The target was a DUF424 domain-containing protein from a Thermoprotei archaeon.

Target sequence: MPSQPSNAGKDPQTKAKSEKLFFVKVHSHGADVVVAVCDRELLGKNFTEGDFVLEIREEFYGGKLATFDEVYELMRTATIVNVIGEKIVGELVRRKIIEEEALIHICGIPHVQIITV

Starting nanobody, numbered sequentially along the chain: QVQLVESGGGSVQAGGSLRLSCAASGNNFRIYEVGWFRQAPGKEREGVAALNDLTTLKYYADSVKGRFTVSLDNAKNTVYLQMNSLKPEDTALYYCAARLRPSSRLAPGAEDYDYWGQGTQVTVSA

Predicted complex (target, then binder):
Amino acid sequence: MPSQPSNAGKDPQTKAKSEKLFFVKVHSHGADVVVAVCDRELLGKNFTEGDFVLEIREEFYGGKLATFDEVYELMRTATIVNVIGEKIVGELVRRKIIEEEALIHICGIPHVQIITV
Amino acid sequence: QVQLVESGGGSVQAGGSLRLSCAASGNNFRIYEVGWFRQAPGKEREGVAALNDLTTLKYYADSVKGRFTVSLDNAKNTVYLQMNSLKPEDTALYYCAARLRPSSRLAPGAEDYDYWGQGTQVTVSA
Repeated sequence: MPSQPSNAGKDPQTKAKSEKLFFVKVHSHGADVVVAVCDRELLGKNFTEGDFVLEIREEFYGGKLATFDEVYELMRTATIVNVIGEKIVGELVRRKIIEEEALIHICGIPHVQIITV
Repeated sequence: QVQLVESGGGSVQAGGSLRLSCAASGNNFRIYEVGWFRQAPGKEREGVAALNDLTTLKYYADSVKGRFTVSLDNAKNTVYLQMNSLKPEDTALYYCAARLRPSSRLAPGAEDYDYWGQGTQVTVSA
């Protein structure tokens, strides 16, 4: 009788297929193409810190769910990229697309804004 | 060249509501930041509310928190200020201002805005 291996039941290719998903929405107006990205769990949430209110509005971020690679493809076509969330910003840092020192934090949430024009 | 025109001002009794609009017109522009300012007679102009449409960050002065809401409709190029629970102290000339370039400023001052409206009067009676 074959024994069940304790750690051999997981296929690395199957793990790669369960990638994190992010909300991404593309906005076009005039010459600007804005790509808005947020962590999946942030959509629709509001945060308050002092005189500031941060609204993760569905109208701005609530497009489609996408993998990081799909998000990155869209980011490369944009004139303005606006990214919010620990997970998506963490992926950008891990892949060395941005430096950790370039982050700003609003209500304790990391933000990155990239403007190319 | 962009022009901002405010509307929706008027007279209201304390506790009432008003909604100000600020229509932007011009060619090939997008509003990235909006601010509402007010000036009462004999006082300096003060920032009341602001919105950065890219960071989705909103700012409210302490005197209006919980009562005023700023918003932007980019499809209509129109800025709104919803004013609820109005007080006599809210009596002032209200100006909208816009910036048509992106910025990551957290608390923009009057000097950060490129375009200004001429103002709309709000009068709140006791």

All structures were predicted, and each reported effect rests on a computed score for the interface rather than on a measurement.

## Variant 1: Position 104

Changing Ser104 to Phe in the nanobody's CDR3 made binding less likely, by the model. The serine had only grazed target Gln113. The variant could not be placed reliably on the target, so no contacts explained the decline, and the starting design remained the baseline.

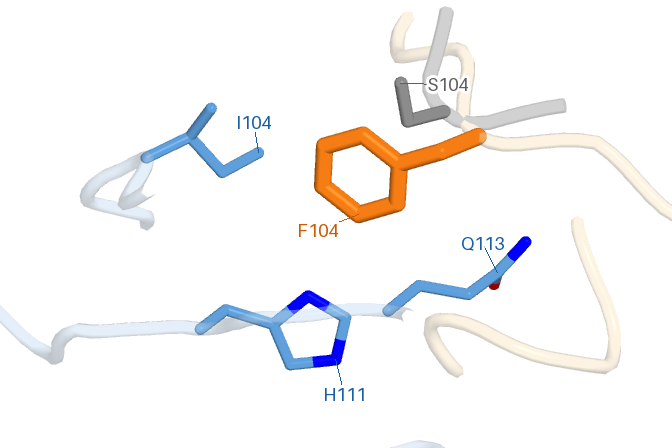
Ser104 to Phe beside target Ile104, His111 and Gln113, with the old side chain gray, the new one orange and target residues blue. Throughout, dashed lines are the polar contacts of just the one model drawn; some don't hold up in repeat predictions, and the text doesn't count them.

## Variant 2: Positions 55, 57 and 58

Three CDR2 changes, Thr55 to Arg, Leu57 to Ser and Lys58 to Arg, sharply decreased predicted affinity. In the baseline, the nanobody's Thr55 made only light contacts, Leu57 lay against target Phe52, Leu54 and Ile106, and Lys58 formed a salt bridge with target Glu55. Shrinking the leucine plausibly removed hydrophobic contact, but the changes were not separated and the new binding position was uncertain.

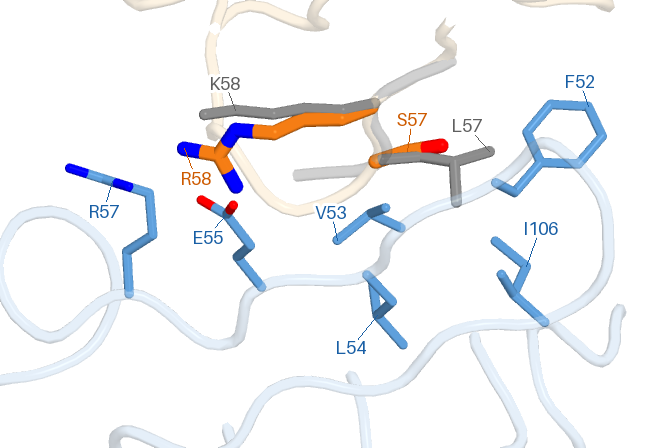
Leu57 to Ser and Lys58 to Arg, overlaid on the baseline pose near target Phe52, Leu54, Glu55 and Ile106.

## Variant 3: Positions 32, 58 and 59

Combining Tyr32 to Ile in CDR1 with Lys58 to Ile and Tyr59 to Lys in CDR2 was inferior by the score. Tyr32 had hydrogen-bonded to target Asp32, and Tyr59 had rested on target Asp51 and Phe52. Isoleucine could supply neither that hydrogen bond nor the salt bridge of Lys58. These were possible causes, although the model gave no dependable complex in which to check them.

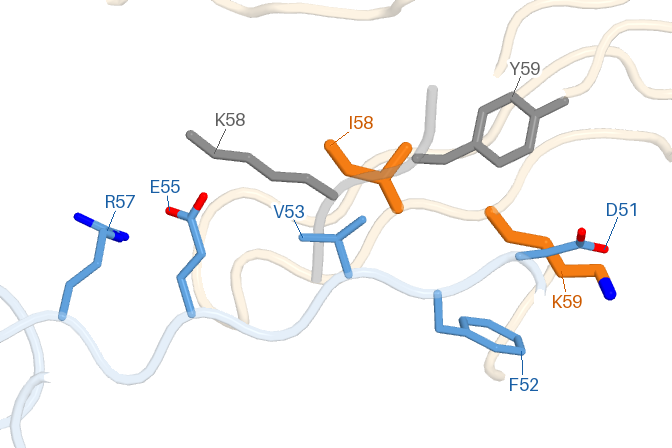
Lys58 to Ile and Tyr59 to Lys near target Asp51, Phe52 and Glu55.

## Variant 4: Position 56

With Thr56 to Gly in CDR2, the modelled interface improved. Glycine kept the backbone-to-backbone hydrogen bond with target Glu55, while giving up threonine's other bond to that backbone and its packing against target Phe60 and Tyr61. Nearby, the nanobody's Leu54 gained a backbone hydrogen bond to target Tyr61. Glycine's small size and conformational freedom may have let the loop settle more comfortably. This variant became the baseline.

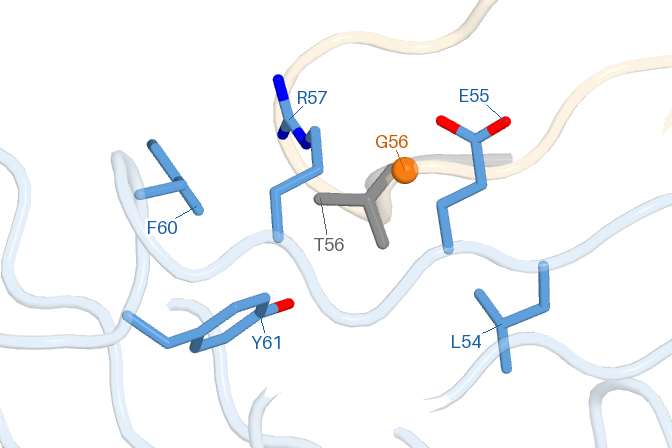
Thr56 to Gly beside target Glu55, Phe60 and Tyr61.

## Variant 5: Positions 30, 54 and 103

Predicted affinity fell steeply with Arg30 to Asn, Leu54 to Gln and Ser103 to Thr, one change in each CDR. Arg30 had packed against and hydrogen-bonded to target His29, whereas Ser103 had merely brushed target Gln113. The nanobody's Leu54 had contacted target Phe60, Ile80 and Gln113, a largely nonpolar setting that might suit an amide poorly. Without a trustworthy pose, the loss could not be traced to one change.

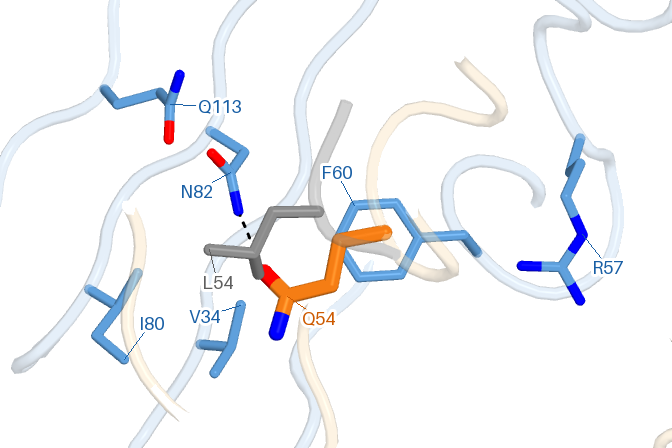
Leu54 to Gln among target Val34, Phe60, Ile80 and Gln113.

## Variant 6: Position 54

The single CDR2 change Leu54 to Met was expected to hurt binding. Methionine retained the backbone hydrogen bonds to target Tyr61 and Asn82 and still packed against target Phe60 and Ile80, exchanging contact with Gln113 for Val34 and Asn82. Since both side chains were hydrophobic, the result suggested that leucine's compact, branched shape also mattered.

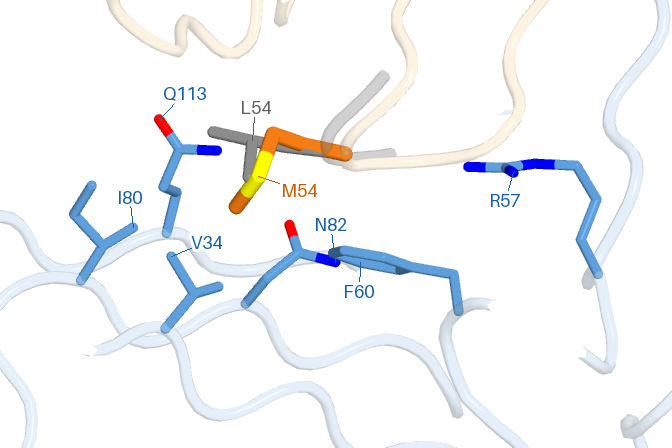
Leu54 to Met among target Val34, Phe60, Ile80 and Asn82.

## Variant 7: Position 55

Predicted affinity increased when CDR2 received the change Thr55 to Leu. Both residues packed against target Ile106 and His111, and the nanobody's Leu54 lost its backbone bond to target Tyr61, so new contacts did not account for the gain. A larger, wholly nonpolar side chain probably covered the same surface better. Leu55 joined Gly56 in the baseline.

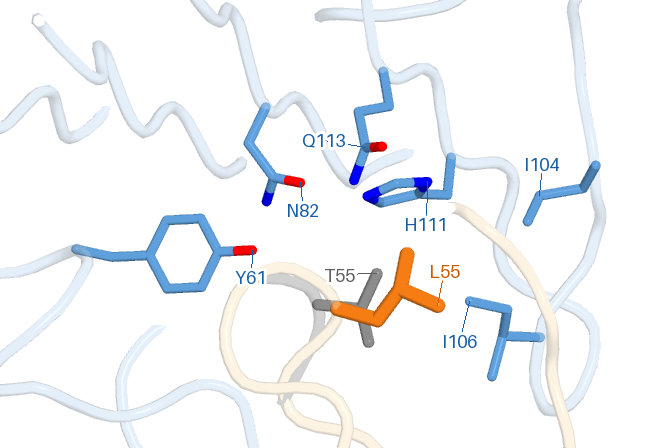
Thr55 to Leu near target Ile104, Ile106 and His111.

## Variant 8: Positions 30, 54 and 58

The modelled interface deteriorated with Arg30 to His, Leu54 to Tyr and Lys58 to Arg. His30 still lay against target His29, and Arg58 preserved the salt bridge to target Glu55, though not the packing. Tyr54 kept contact with target Phe60, reached Val34 and hydrogen-bonded to His29, but lost the backbone bond to target Asn82. Its ring may have fitted poorly, although the other changes could also have contributed.

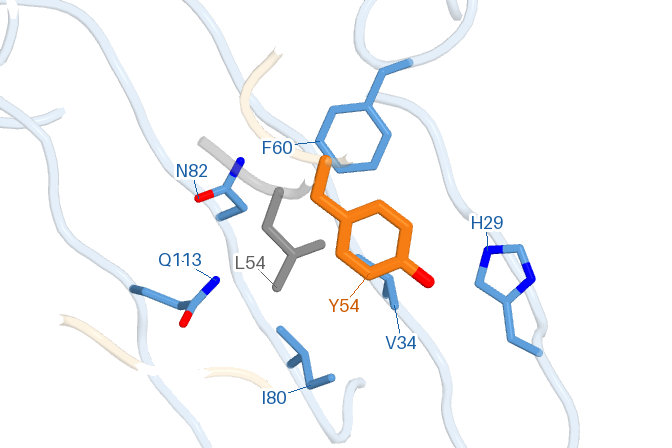
Leu54 to Tyr near target His29, Val34, Phe60 and Asn82.

## Variant 9: Positions 30, 32 and 58

A variant carrying Arg30 to Pro, Tyr32 to Phe and Lys58 to Tyr was less likely to bind, by the model. All three positions kept their packing partners, target His29, Ile80 and Glu55 respectively, and the nanobody's Lys65 and Leu106 gained contacts. However, Phe32 lacked the hydroxyl that had bonded to target Asp32, and Tyr58 could not form a salt bridge with target Glu55. Either lost interaction might have outweighed the gains.

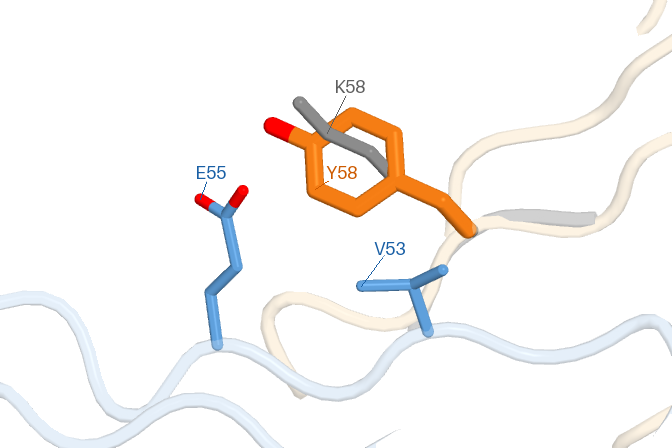
Lys58 to Tyr beside target Val53 and Glu55.

## Variant 10: Position 54

Tested alone, Leu54 to Gln decreased predicted affinity. Glutamine stayed against target Phe60, hydrogen-bonded to target Asn82 and Gln113, and made a backbone bond to target Tyr61. Elsewhere, the nanobody's Lys65 stopped packing against target Asp51. A polar group must shed water to enter an interface, and the new bonds apparently did not compensate for that cost and the loss of leucine's shape.

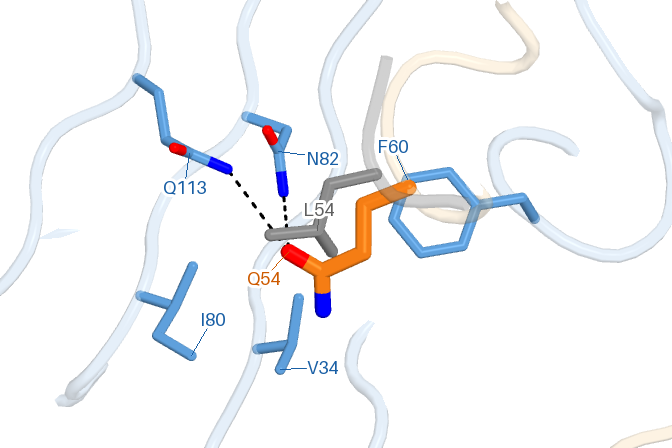
Leu54 to Gln near target Phe60, Asn82 and Gln113.

## Variant 11: Position 53

Asp53 to Pro, in CDR2, proved far inferior by the score. Proline retained the backbone hydrogen bond to target Arg57 but abolished the salt bridge with it. The nanobody's Leu54 and Leu55 also lost their packing against target Phe60 and Ile106, respectively. Both the missing charge and proline's restricted backbone were likely contributors.

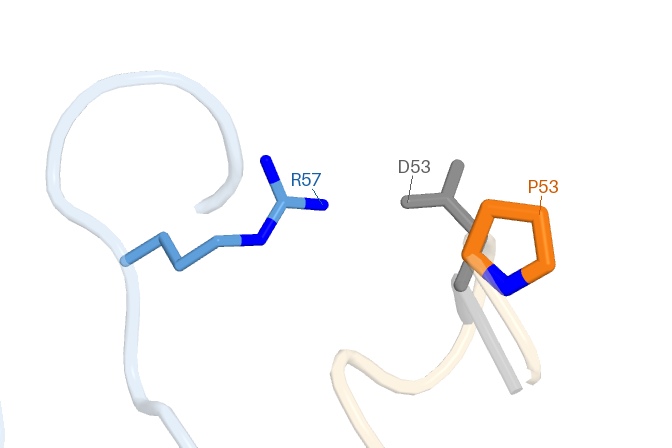
Asp53 to Pro beside target Arg57.

## Variant 12: Positions 29, 33 and 104

Together, Phe29 to Ser and Glu33 to Ser in CDR1 and Ser104 to Arg in CDR3 were expected to help binding. Ser29 lost the backbone bond to target His29, position 33 had no consistent target contact before or after, and the nanobody's Leu106 left target Ile106. Arg104, however, packed against target Gln113 and hydrogen-bonded to its backbone, where serine had made only slight contact. A long, flexible hydrogen-bond donor might suit this spot better than the phenylalanine tried earlier, but its contribution was not isolated. All three changes entered the baseline.

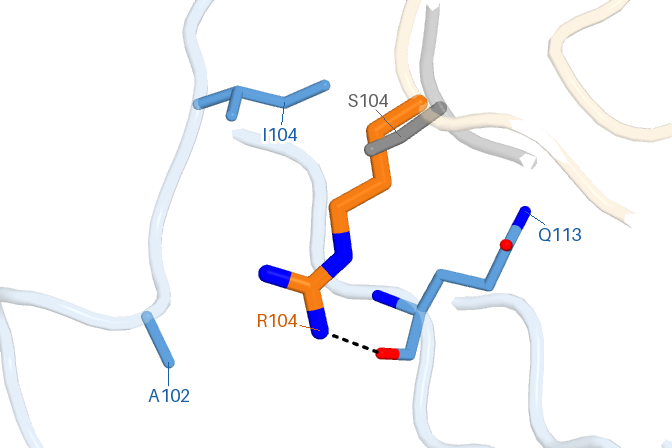
Ser104 to Arg near target Ala102, Ile104 and Gln113.

## Variant 13: Position 54

After Leu54 to Phe, the modelled interface deteriorated markedly. The ring kept leucine's contacts with target Val34, Phe60 and Ile80 and added packing against target Asn82 and Gln113. Meanwhile, the nanobody's Arg104 lost its bond to the target's Gln113 backbone. The extra contacts may therefore have reflected crowding, consistent with a site that preferred leucine's size and shape.

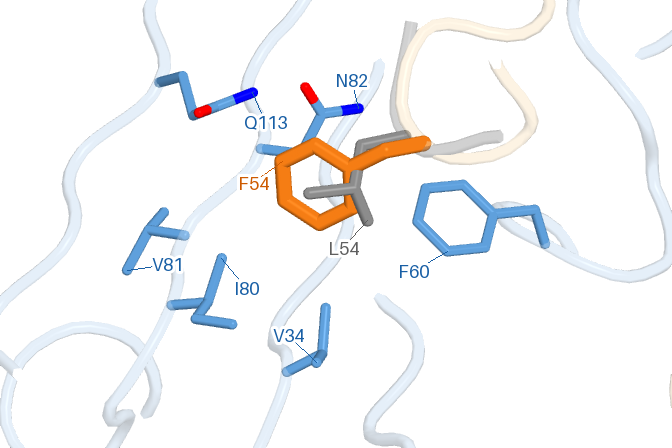
Leu54 to Phe among target Val34, Phe60, Ile80, Asn82 and Gln113.

## Variant 14: Positions 29, 56 and 58

The changes Ser29 to Tyr, Gly56 to Ser and Lys58 to Gln lowered predicted affinity. Tyr29 restored a backbone bond to target His29, Ser56 kept the one to target Glu55, and the nanobody's Tyr60 gained packing against target Val53. Gln58, though, replaced the salt bridge to target Glu55 with a neutral hydrogen bond, and Arg104 no longer packed against target Gln113. Losing either the charge or glycine's flexibility could have been responsible.

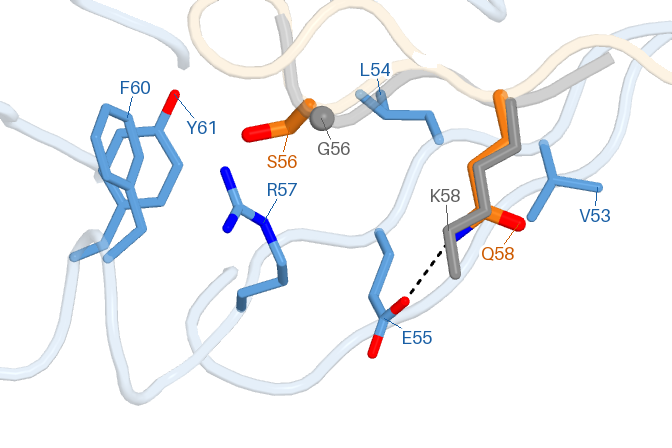
Gly56 to Ser and Lys58 to Gln near target Val53, Glu55 and Tyr61.

## Variant 15: Position 102

Pro102 to His, in CDR3, made the nanobody much less likely to bind, by the model. Proline had rested on target Ile80 and Ile115, whereas histidine kept Ile115 but traded Ile80 for Gln113. The nanobody's Tyr32 also lost its packing against target Ile80, as did Arg104 against target Gln113. A compact, nonpolar ring probably suited the isoleucines better and may have held the loop in shape.

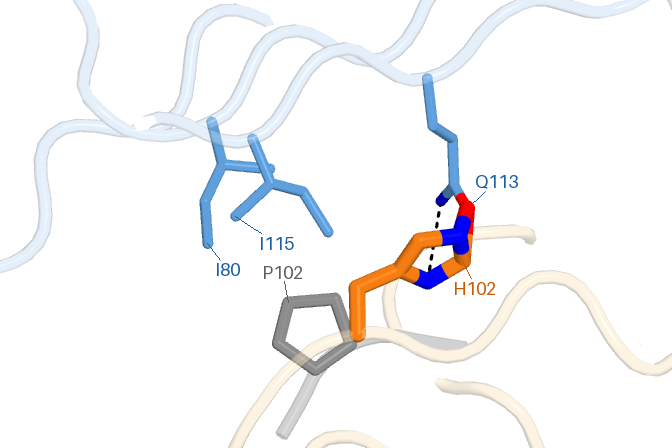
Pro102 to His near target Ile80, Gln113 and Ile115.

## Variant 16: Positions 28, 55 and 56

Asn28 to Arg, Leu55 to Arg and Gly56 to Asn were together expected to hurt binding considerably. Neither arginine held a steady contact, although Asn28 had grazed target His29 and Gly30, and Leu55 had covered target Ile106 and His111. Asn56 added a hydrogen bond to target Tyr61 and Lys65 gained one to target Gly50, but the nanobody's Tyr32, Asp53 and Arg104 each lost one. Putting a charge at hydrophobic position 55 was a plausible cause, though not one tested alone.

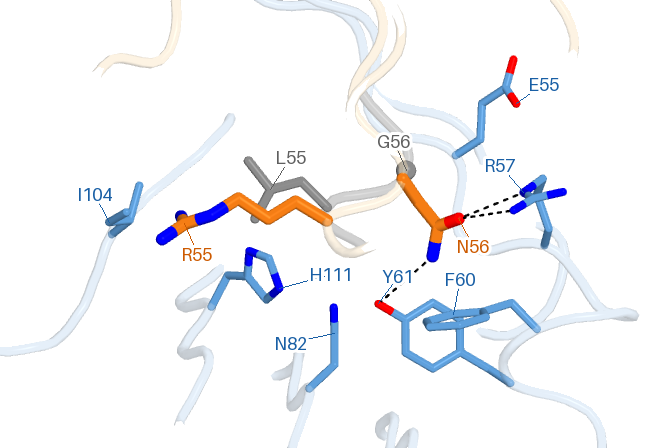
Leu55 to Arg and Gly56 to Asn near target Glu55, Tyr61 and His111.

## What the predictions favored

Variant 12 was the best design, far superior to the start by the score and with a confidently modelled interface. It carried Phe29 to Ser, Glu33 to Ser, Thr55 to Leu, Thr56 to Gly and Ser104 to Arg.

Final sequence: QVQLVESGGGSVQAGGSLRLSCAASGNNSRIYSVGWFRQAPGKEREGVAALNDLLGLKYYADSVKGRFTVSLDNAKNTVYLQMNSLKPEDTALYYCAARLRPSRRLAPGAEDYDYWGQGTQVTVSA

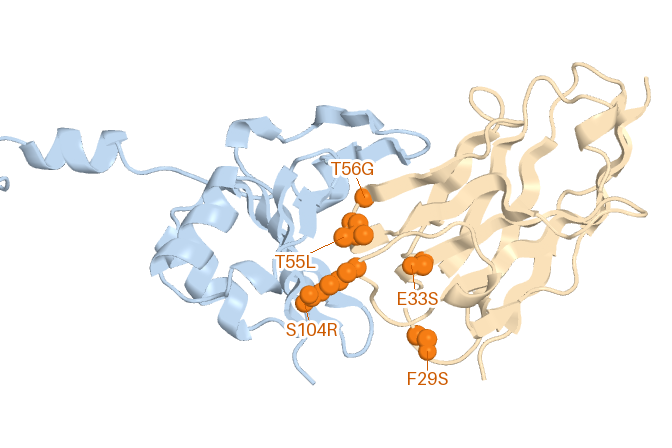
The final complex, with the target pale blue, the nanobody pale orange and side chains differing from the start shown as orange spheres.

CDR2 carried much of the interface, with the nanobody's Gly56 and Lys58 and framework Tyr60 pairing backbones with target Glu55, Val53 and Asp51. The predictions favored glycine at 56 and leucine at both 54, against target Val34, Phe60 and Ile80, and 55, against target Ile106 and His111. The nanobody's Leu57, Tyr59 and Leu106 covered target Phe52, while Pro102 supplied a small nonpolar ring for target Ile80 and Ile115.

Around this packing, the favored design matched charges, placing Asp53 against target Arg57, Lys58 against target Glu55 and Lys65 against target Asp51. It also offered hydrogen-bond donors, Tyr32 for target Asp32 and Arg104 for the target's Gln113 backbone, although support for these and for Lys58 came from combined changes.

The predictions argued against aromatic, polar or unbranched replacements at the nanobody's position 54, proline at 53, histidine at 102 and phenylalanine at 104, and less directly against arginine at 55 or losing lysine at 58. Overall, they favored closely fitting side chains and intact salt bridges over simply adding contacts.